Engineer: What surface does the binder cover on our target, a bacterial addiction module antidote protein of the HigA family?

Analyst: A mostly helical one, where aliphatic and aromatic side chains lie alongside charged ones. All structures and binding effects here are computational predictions, with no experimental measurements behind them.

Engineer: The target sequence is: MVTAHALAIDLRVPAPRINDIVRERRSITPDTALRLARYFGTTPQFWLNLQSSFDLRKAEREVGDKVAKEVRPMSRAA

The starting nanobody, our first baseline, is: EVQLVESGGGVVQPGGSLRLSCVASRIIPSMQLMAWYRQTPGNQRDWLATIFPKDVTIYADSVKGRFTVSRDNAKNTVYLQMNSLRPEDTALYYCRDYEYDYWGQGTLVTVSS

Numbering runs sequentially along each chain, with no antibody scheme. Say we put K54→R into the binder's CDR2. Gain, loss, or no real change in binding?

Analyst: No real change is predicted, so the baseline stays. Lysine only grazes target F40 and G41, and arginine only grazes F40. Both are long and positive, and neither finds a charged partner.

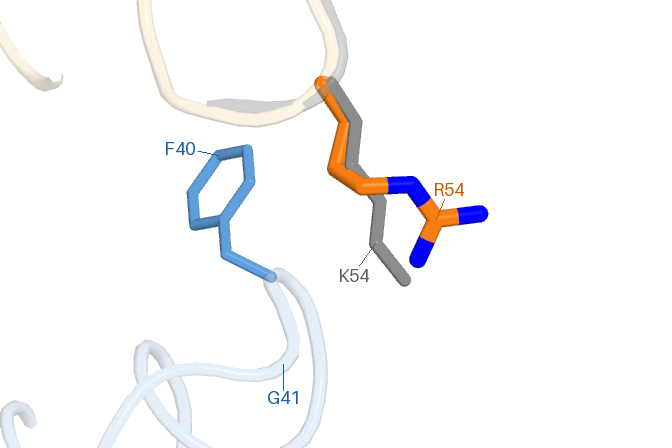
K54→R beside target F40 and G41, with the old side chain gray, the new one orange and target residues blue. Only one of the repeated predictions is pictured each time, with dashes for its possible hydrogen bonds; the description keeps to bonds found in a majority of the models.

Engineer: Will T57→S in CDR2, with Y98→L in CDR3, let the binder engage the target more strongly?

Analyst: No, less strongly by prediction, so both are dropped. Binder Y98 packs against target V22 and F54 and hydrogen-bonds to the V22 backbone. Leucine lacks the ring and hydroxyl and just brushes target E24 and L50, while binder T50 and F52 also lose V22. That probably outweighs the new backbone hydrogen bond from S57 to target V2, though the mutations aren't separated.

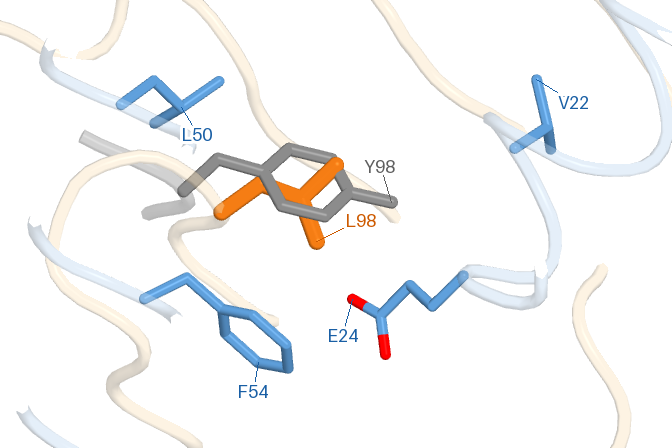
Y98→L with target V22, E24, L50 and F54.

Engineer: Consider Y59→F in CDR2 with D101→N in CDR3. Does that raise, lower, or preserve binding?

Analyst: It raises predicted binding, and this variant becomes the baseline. Binder Y59 hardly reaches target M1, whereas the less polar phenylalanine rests against it. N101 still packs against target R57 but gives up aspartate's salt bridge. That bridge appears dispensable, although neither mutation can take the credit alone.

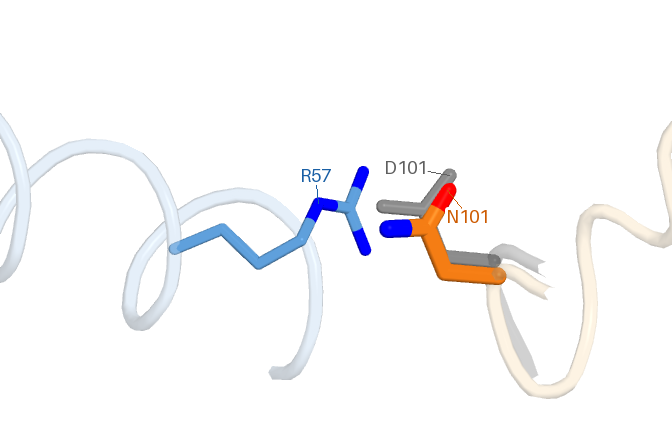
D101→N beside target R57.

Engineer: Relative to the baseline, would F52→W in CDR2 be expected to raise or lower binding?

Analyst: Lower it, most likely, so F52 stays. It sits among target L7, V22, F40 and W47. Tryptophan keeps those and adds I18, but binder I58 loses target V22. The larger ring may crowd this hydrophobic patch.

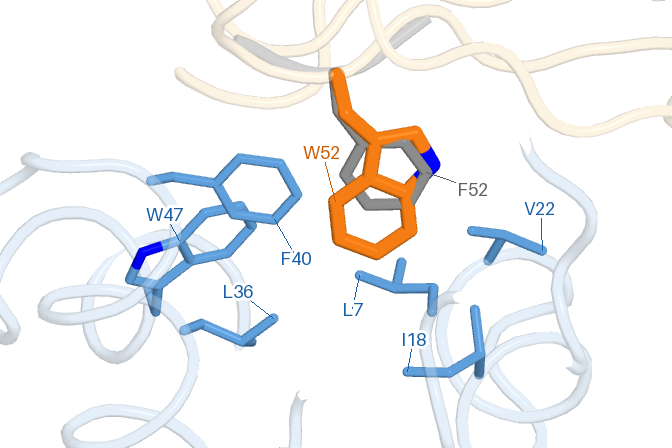
F52→W among target L7, I18, V22, F40 and W47.

Engineer: I'm worried L33→F in CDR1 might wreck binding. Should I be?

Analyst: No, it is predicted to enhance it, and F33 joins the baseline. Leucine touches only target W47, while phenylalanine spans F46, W47 and L50, plausibly covering that nonpolar surface better. Binder F52 loses target W47, but hydrogen bonds appear from binder Y37 to target E24 and between the backbones of binder T57 and target V2.

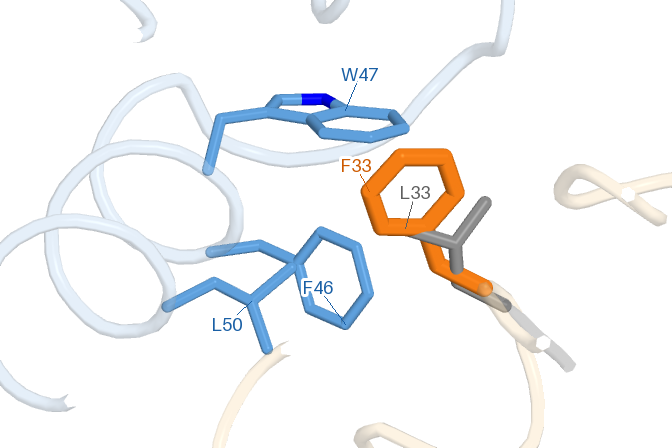
L33→F with target F46, W47 and L50.

Engineer: Is the E99→Q variant, in CDR3, worse at binding than the baseline?

Analyst: No, they're comparable in the predictions, so E99 remains. Both residues lie against target L50. Glutamine trades a backbone hydrogen bond to target R57 for bonds to S53 and the F54 backbone. The negative charge seems unnecessary here.

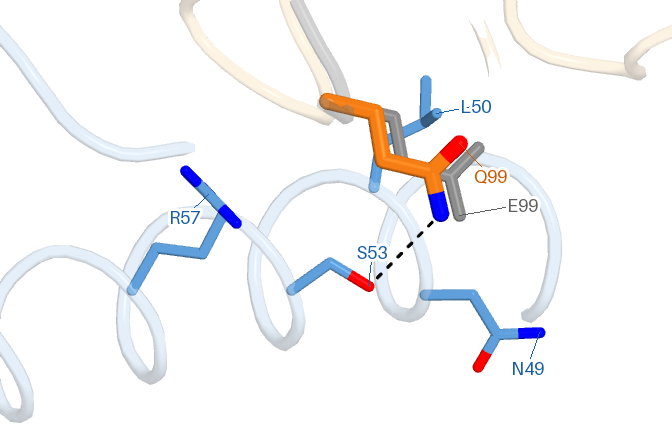
E99→Q near target L50, S53 and R57.

Engineer: Say we introduce T50→V and F59→W around CDR2. Gain, loss, or no real change?

Analyst: A large predicted loss, and the baseline holds. Binder T50 packs against target V22, which valine scarcely touches, while W59 meets target M1 as phenylalanine does. Binder Y37 and Y98 both lose target E24. Valine is about threonine's size, so the missing hydroxyl may matter, but the bulkier tryptophan could also be responsible.

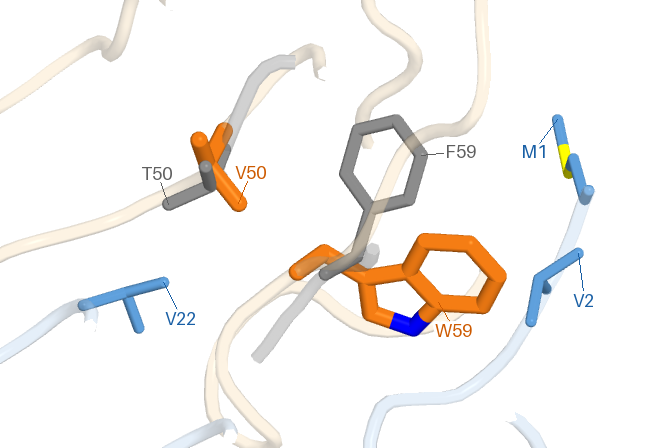
F59→W and T50→V with target M1, V2 and V22.

Engineer: Will Y100→S and Y102→P in CDR3 let the binder engage more strongly?

Analyst: Yes, more strongly in the model, making this the baseline. Binder Y100 lies against target R57, with a backbone hydrogen bond to it. Serine instead meets target F54 and bonds to R61 through both backbone and side chain, and binder N101 gains a hydrogen bond to R57. Position 102 has no steady contact either way. A smaller residue and a stiffening proline may reseat the loop, but their shares are unknown.

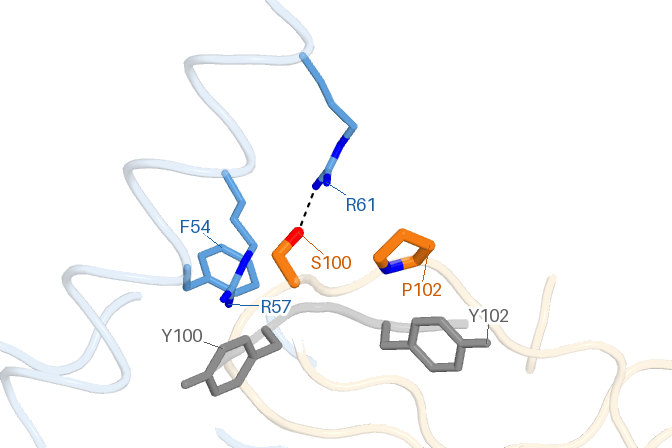
Y100→S and Y102→P near target F54, R57 and R61, with the old binder laid onto the new pose.

Engineer: Consider E99→N with N101→D. Does that raise, lower, or preserve binding?

Analyst: It lowers predicted binding, so neither is kept. The shorter N99 keeps target L50 and picks up F54, but loses S53 and the backbone bond to R57. D101 exchanges its hydrogen bond to R57 for a salt bridge with target R61, while binder S100 loses F54 and R61. The new bridge apparently doesn't compensate for the disturbed loop.

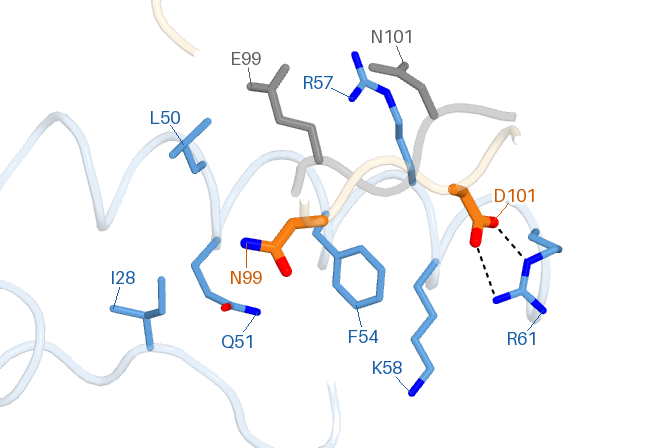
E99→N and N101→D with target L50, F54, R57 and R61.

Engineer: Against the baseline, would S100→A be expected to raise or lower binding?

Analyst: Neither; it would likely leave binding unchanged, and serine stays. Alanine loses the side-chain hydrogen bond to target R61 but keeps the backbone bond and the packing against F54. The hydroxyl therefore seems to contribute little.

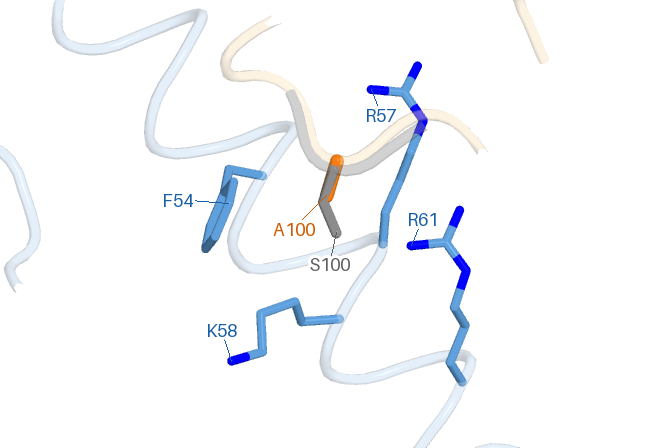
S100→A with target F54, R57 and R61.

Engineer: I'm worried F52→I might wreck binding. Should I be?

Analyst: Yes, binding is predicted to worsen sharply, so we keep F52. Its ring reaches target L7, V22 and F40, while isoleucine retains only F40. Binder F33, Y37 and T50 lose contacts too. With tryptophan also faring worse, the patch seems to favor phenylalanine's size and shape.

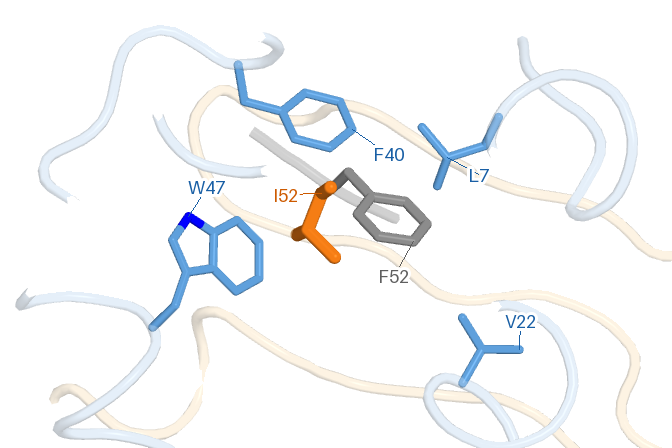
F52→I among target L7, V22, F40 and W47.

Engineer: Is the variant with Y98→L and S100→Y worse at binding than the baseline?

Analyst: Yes, far worse in the predictions, and it is set aside. L98 loses target V22 and E24, including the hydrogen bond, and only skims F54. Y100 spreads across target F54, R57, K58 and R61 but loses the hydrogen bonds to R61. Either change could hurt, and both leucine variants share the lost V22 bond.

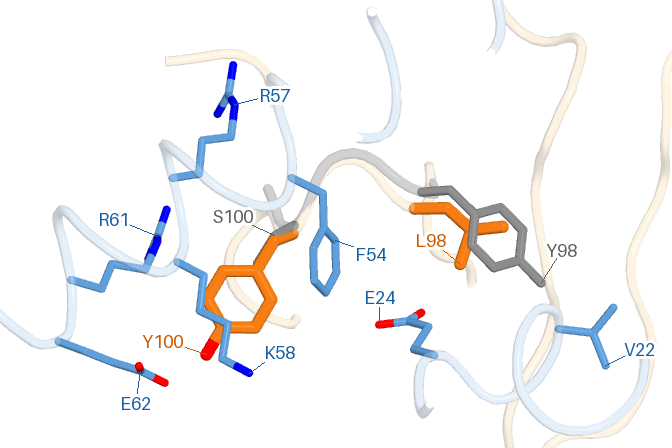
S100→Y and Y98→L with target V22, E24, F54, R57, K58 and R61.

Engineer: Say we make T57→I and Y98→F. Gain, loss, or no real change?

Analyst: A predicted loss, leaving the baseline in place. Binder I57 preserves the backbone bond to target V2. F98, without a hydroxyl, cannot bond to the target V22 backbone and lies against I28, L50, Q51 and F54 instead. This suggests the hydroxyl positions the ring, though isoleucine may contribute to the loss.

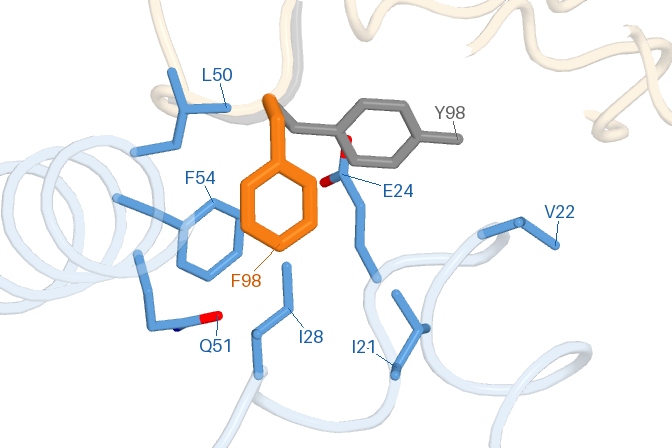
Y98→F with target V22, E24, I28, L50, Q51 and F54.

Engineer: Will P53→L and T57→R in CDR2 give stronger engagement?

Analyst: No, predicted binding is much weaker, so both are discarded. Leucine keeps proline's contacts with target F40, T42 and W47 and adds F46, and the new arginine keeps the backbone bond to target V2. However, binder F33 loses target F46, T50 loses V22 and F52 loses L7. Proline may hold the loop in shape, but its role isn't isolated.

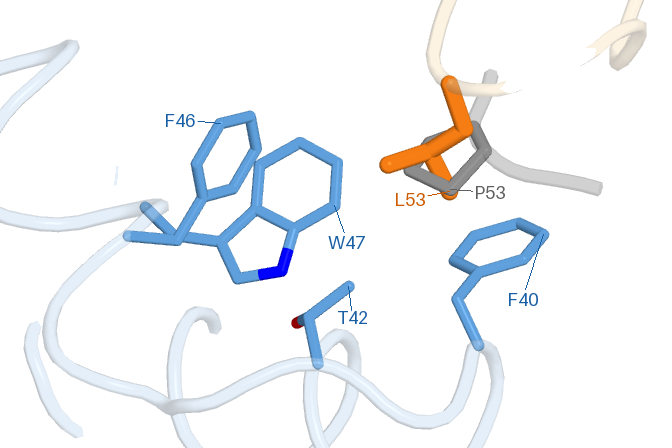
P53→L with target F40, T42, F46 and W47.

Engineer: Consider T57→V with I58→W in CDR2. Raise, lower, or preserve?

Analyst: Lower, the model says, so the baseline stands. Binder I58 fits against target V2, T3, A4 and V22. Tryptophan keeps only A4 of these, reaching toward L7, I18 and N19, and V57 loses the backbone bond to V2. Because isoleucine and arginine at 57 keep that bond, the bulky tryptophan may be displacing this stretch.

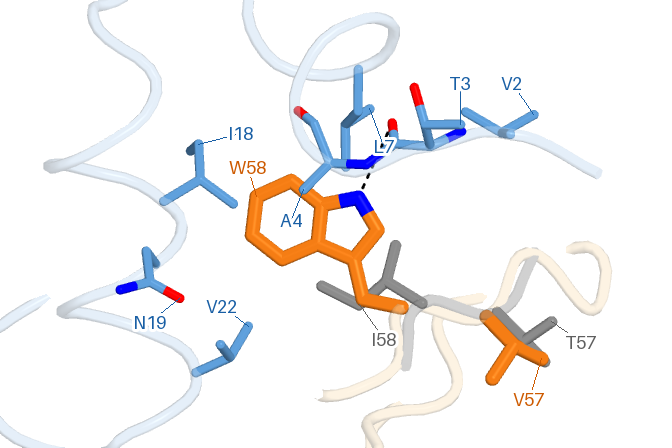
I58→W and T57→V with target V2, T3, A4, L7, I18, N19 and V22.

Engineer: Relative to the baseline, would N101→H be expected to raise or lower binding?

Analyst: Neither, most likely, and N101 remains. Histidine packs against target R57 and hydrogen-bonds to it just as asparagine does, so either polar side chain seems to serve.

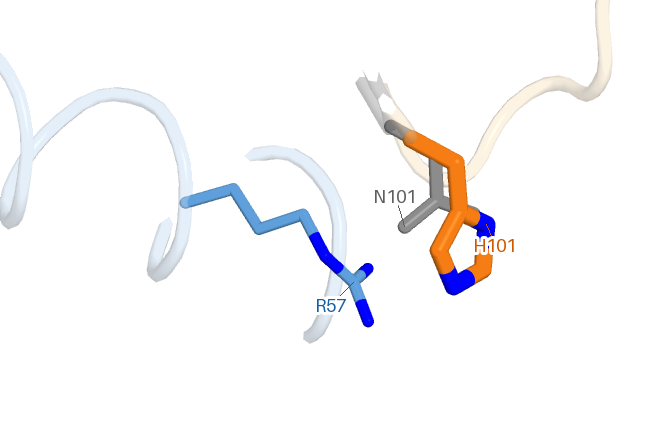
N101→H beside target R57.

Engineer: Which design comes out best overall?

Analyst: The one carrying L33→F, Y59→F, Y100→S, D101→N and Y102→P. It is predicted to bind far better than the start, with a confidently modelled interface.

Its sequence is: EVQLVESGGGVVQPGGSLRLSCVASRIIPSMQFMAWYRQTPGNQRDWLATIFPKDVTIFADSVKGRFTVSRDNAKNTVYLQMNSLRPEDTALYYCRDYESNPWGQGTLVTVSS

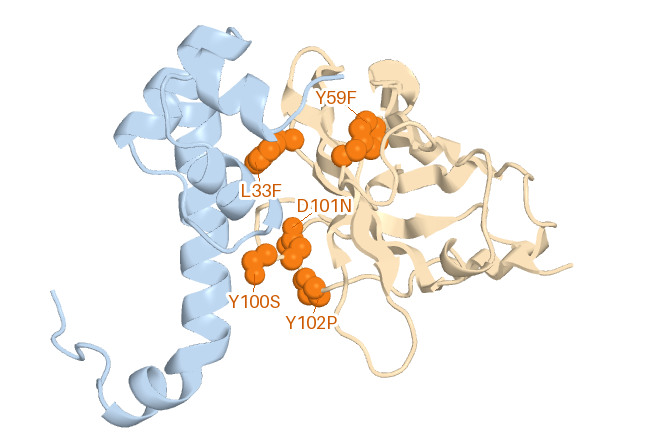
The whole final complex, with the target pale blue, the binder pale orange and side chains that differ from the start as orange spheres.

Engineer: So what does this target want from a binder?

Analyst: The predictions favor well-fitted aromatics on its hydrophobic surface: binder F52 against target L7, V22 and F40, and binder F33 across target F46, W47 and L50. They also favor binder Y98, whose hydroxyl can reach the target V22 backbone. The best design keeps binder T50 and I58 against V22, P53 against F40 and F59 against M1, though the evidence there comes from paired mutations.

Along target F54, R57 and R61, they favor a small residue at binder position 100, alongside P102, and a neutral hydrogen-bonding one at 101. Conservative swaps at binder 54 and 99 can be tolerated. Avoid enlarging or shrinking binder F52, be wary of replacing Y98 or adding bulk at 58, and don't assume that an extra contact or a salt bridge means stronger predicted binding.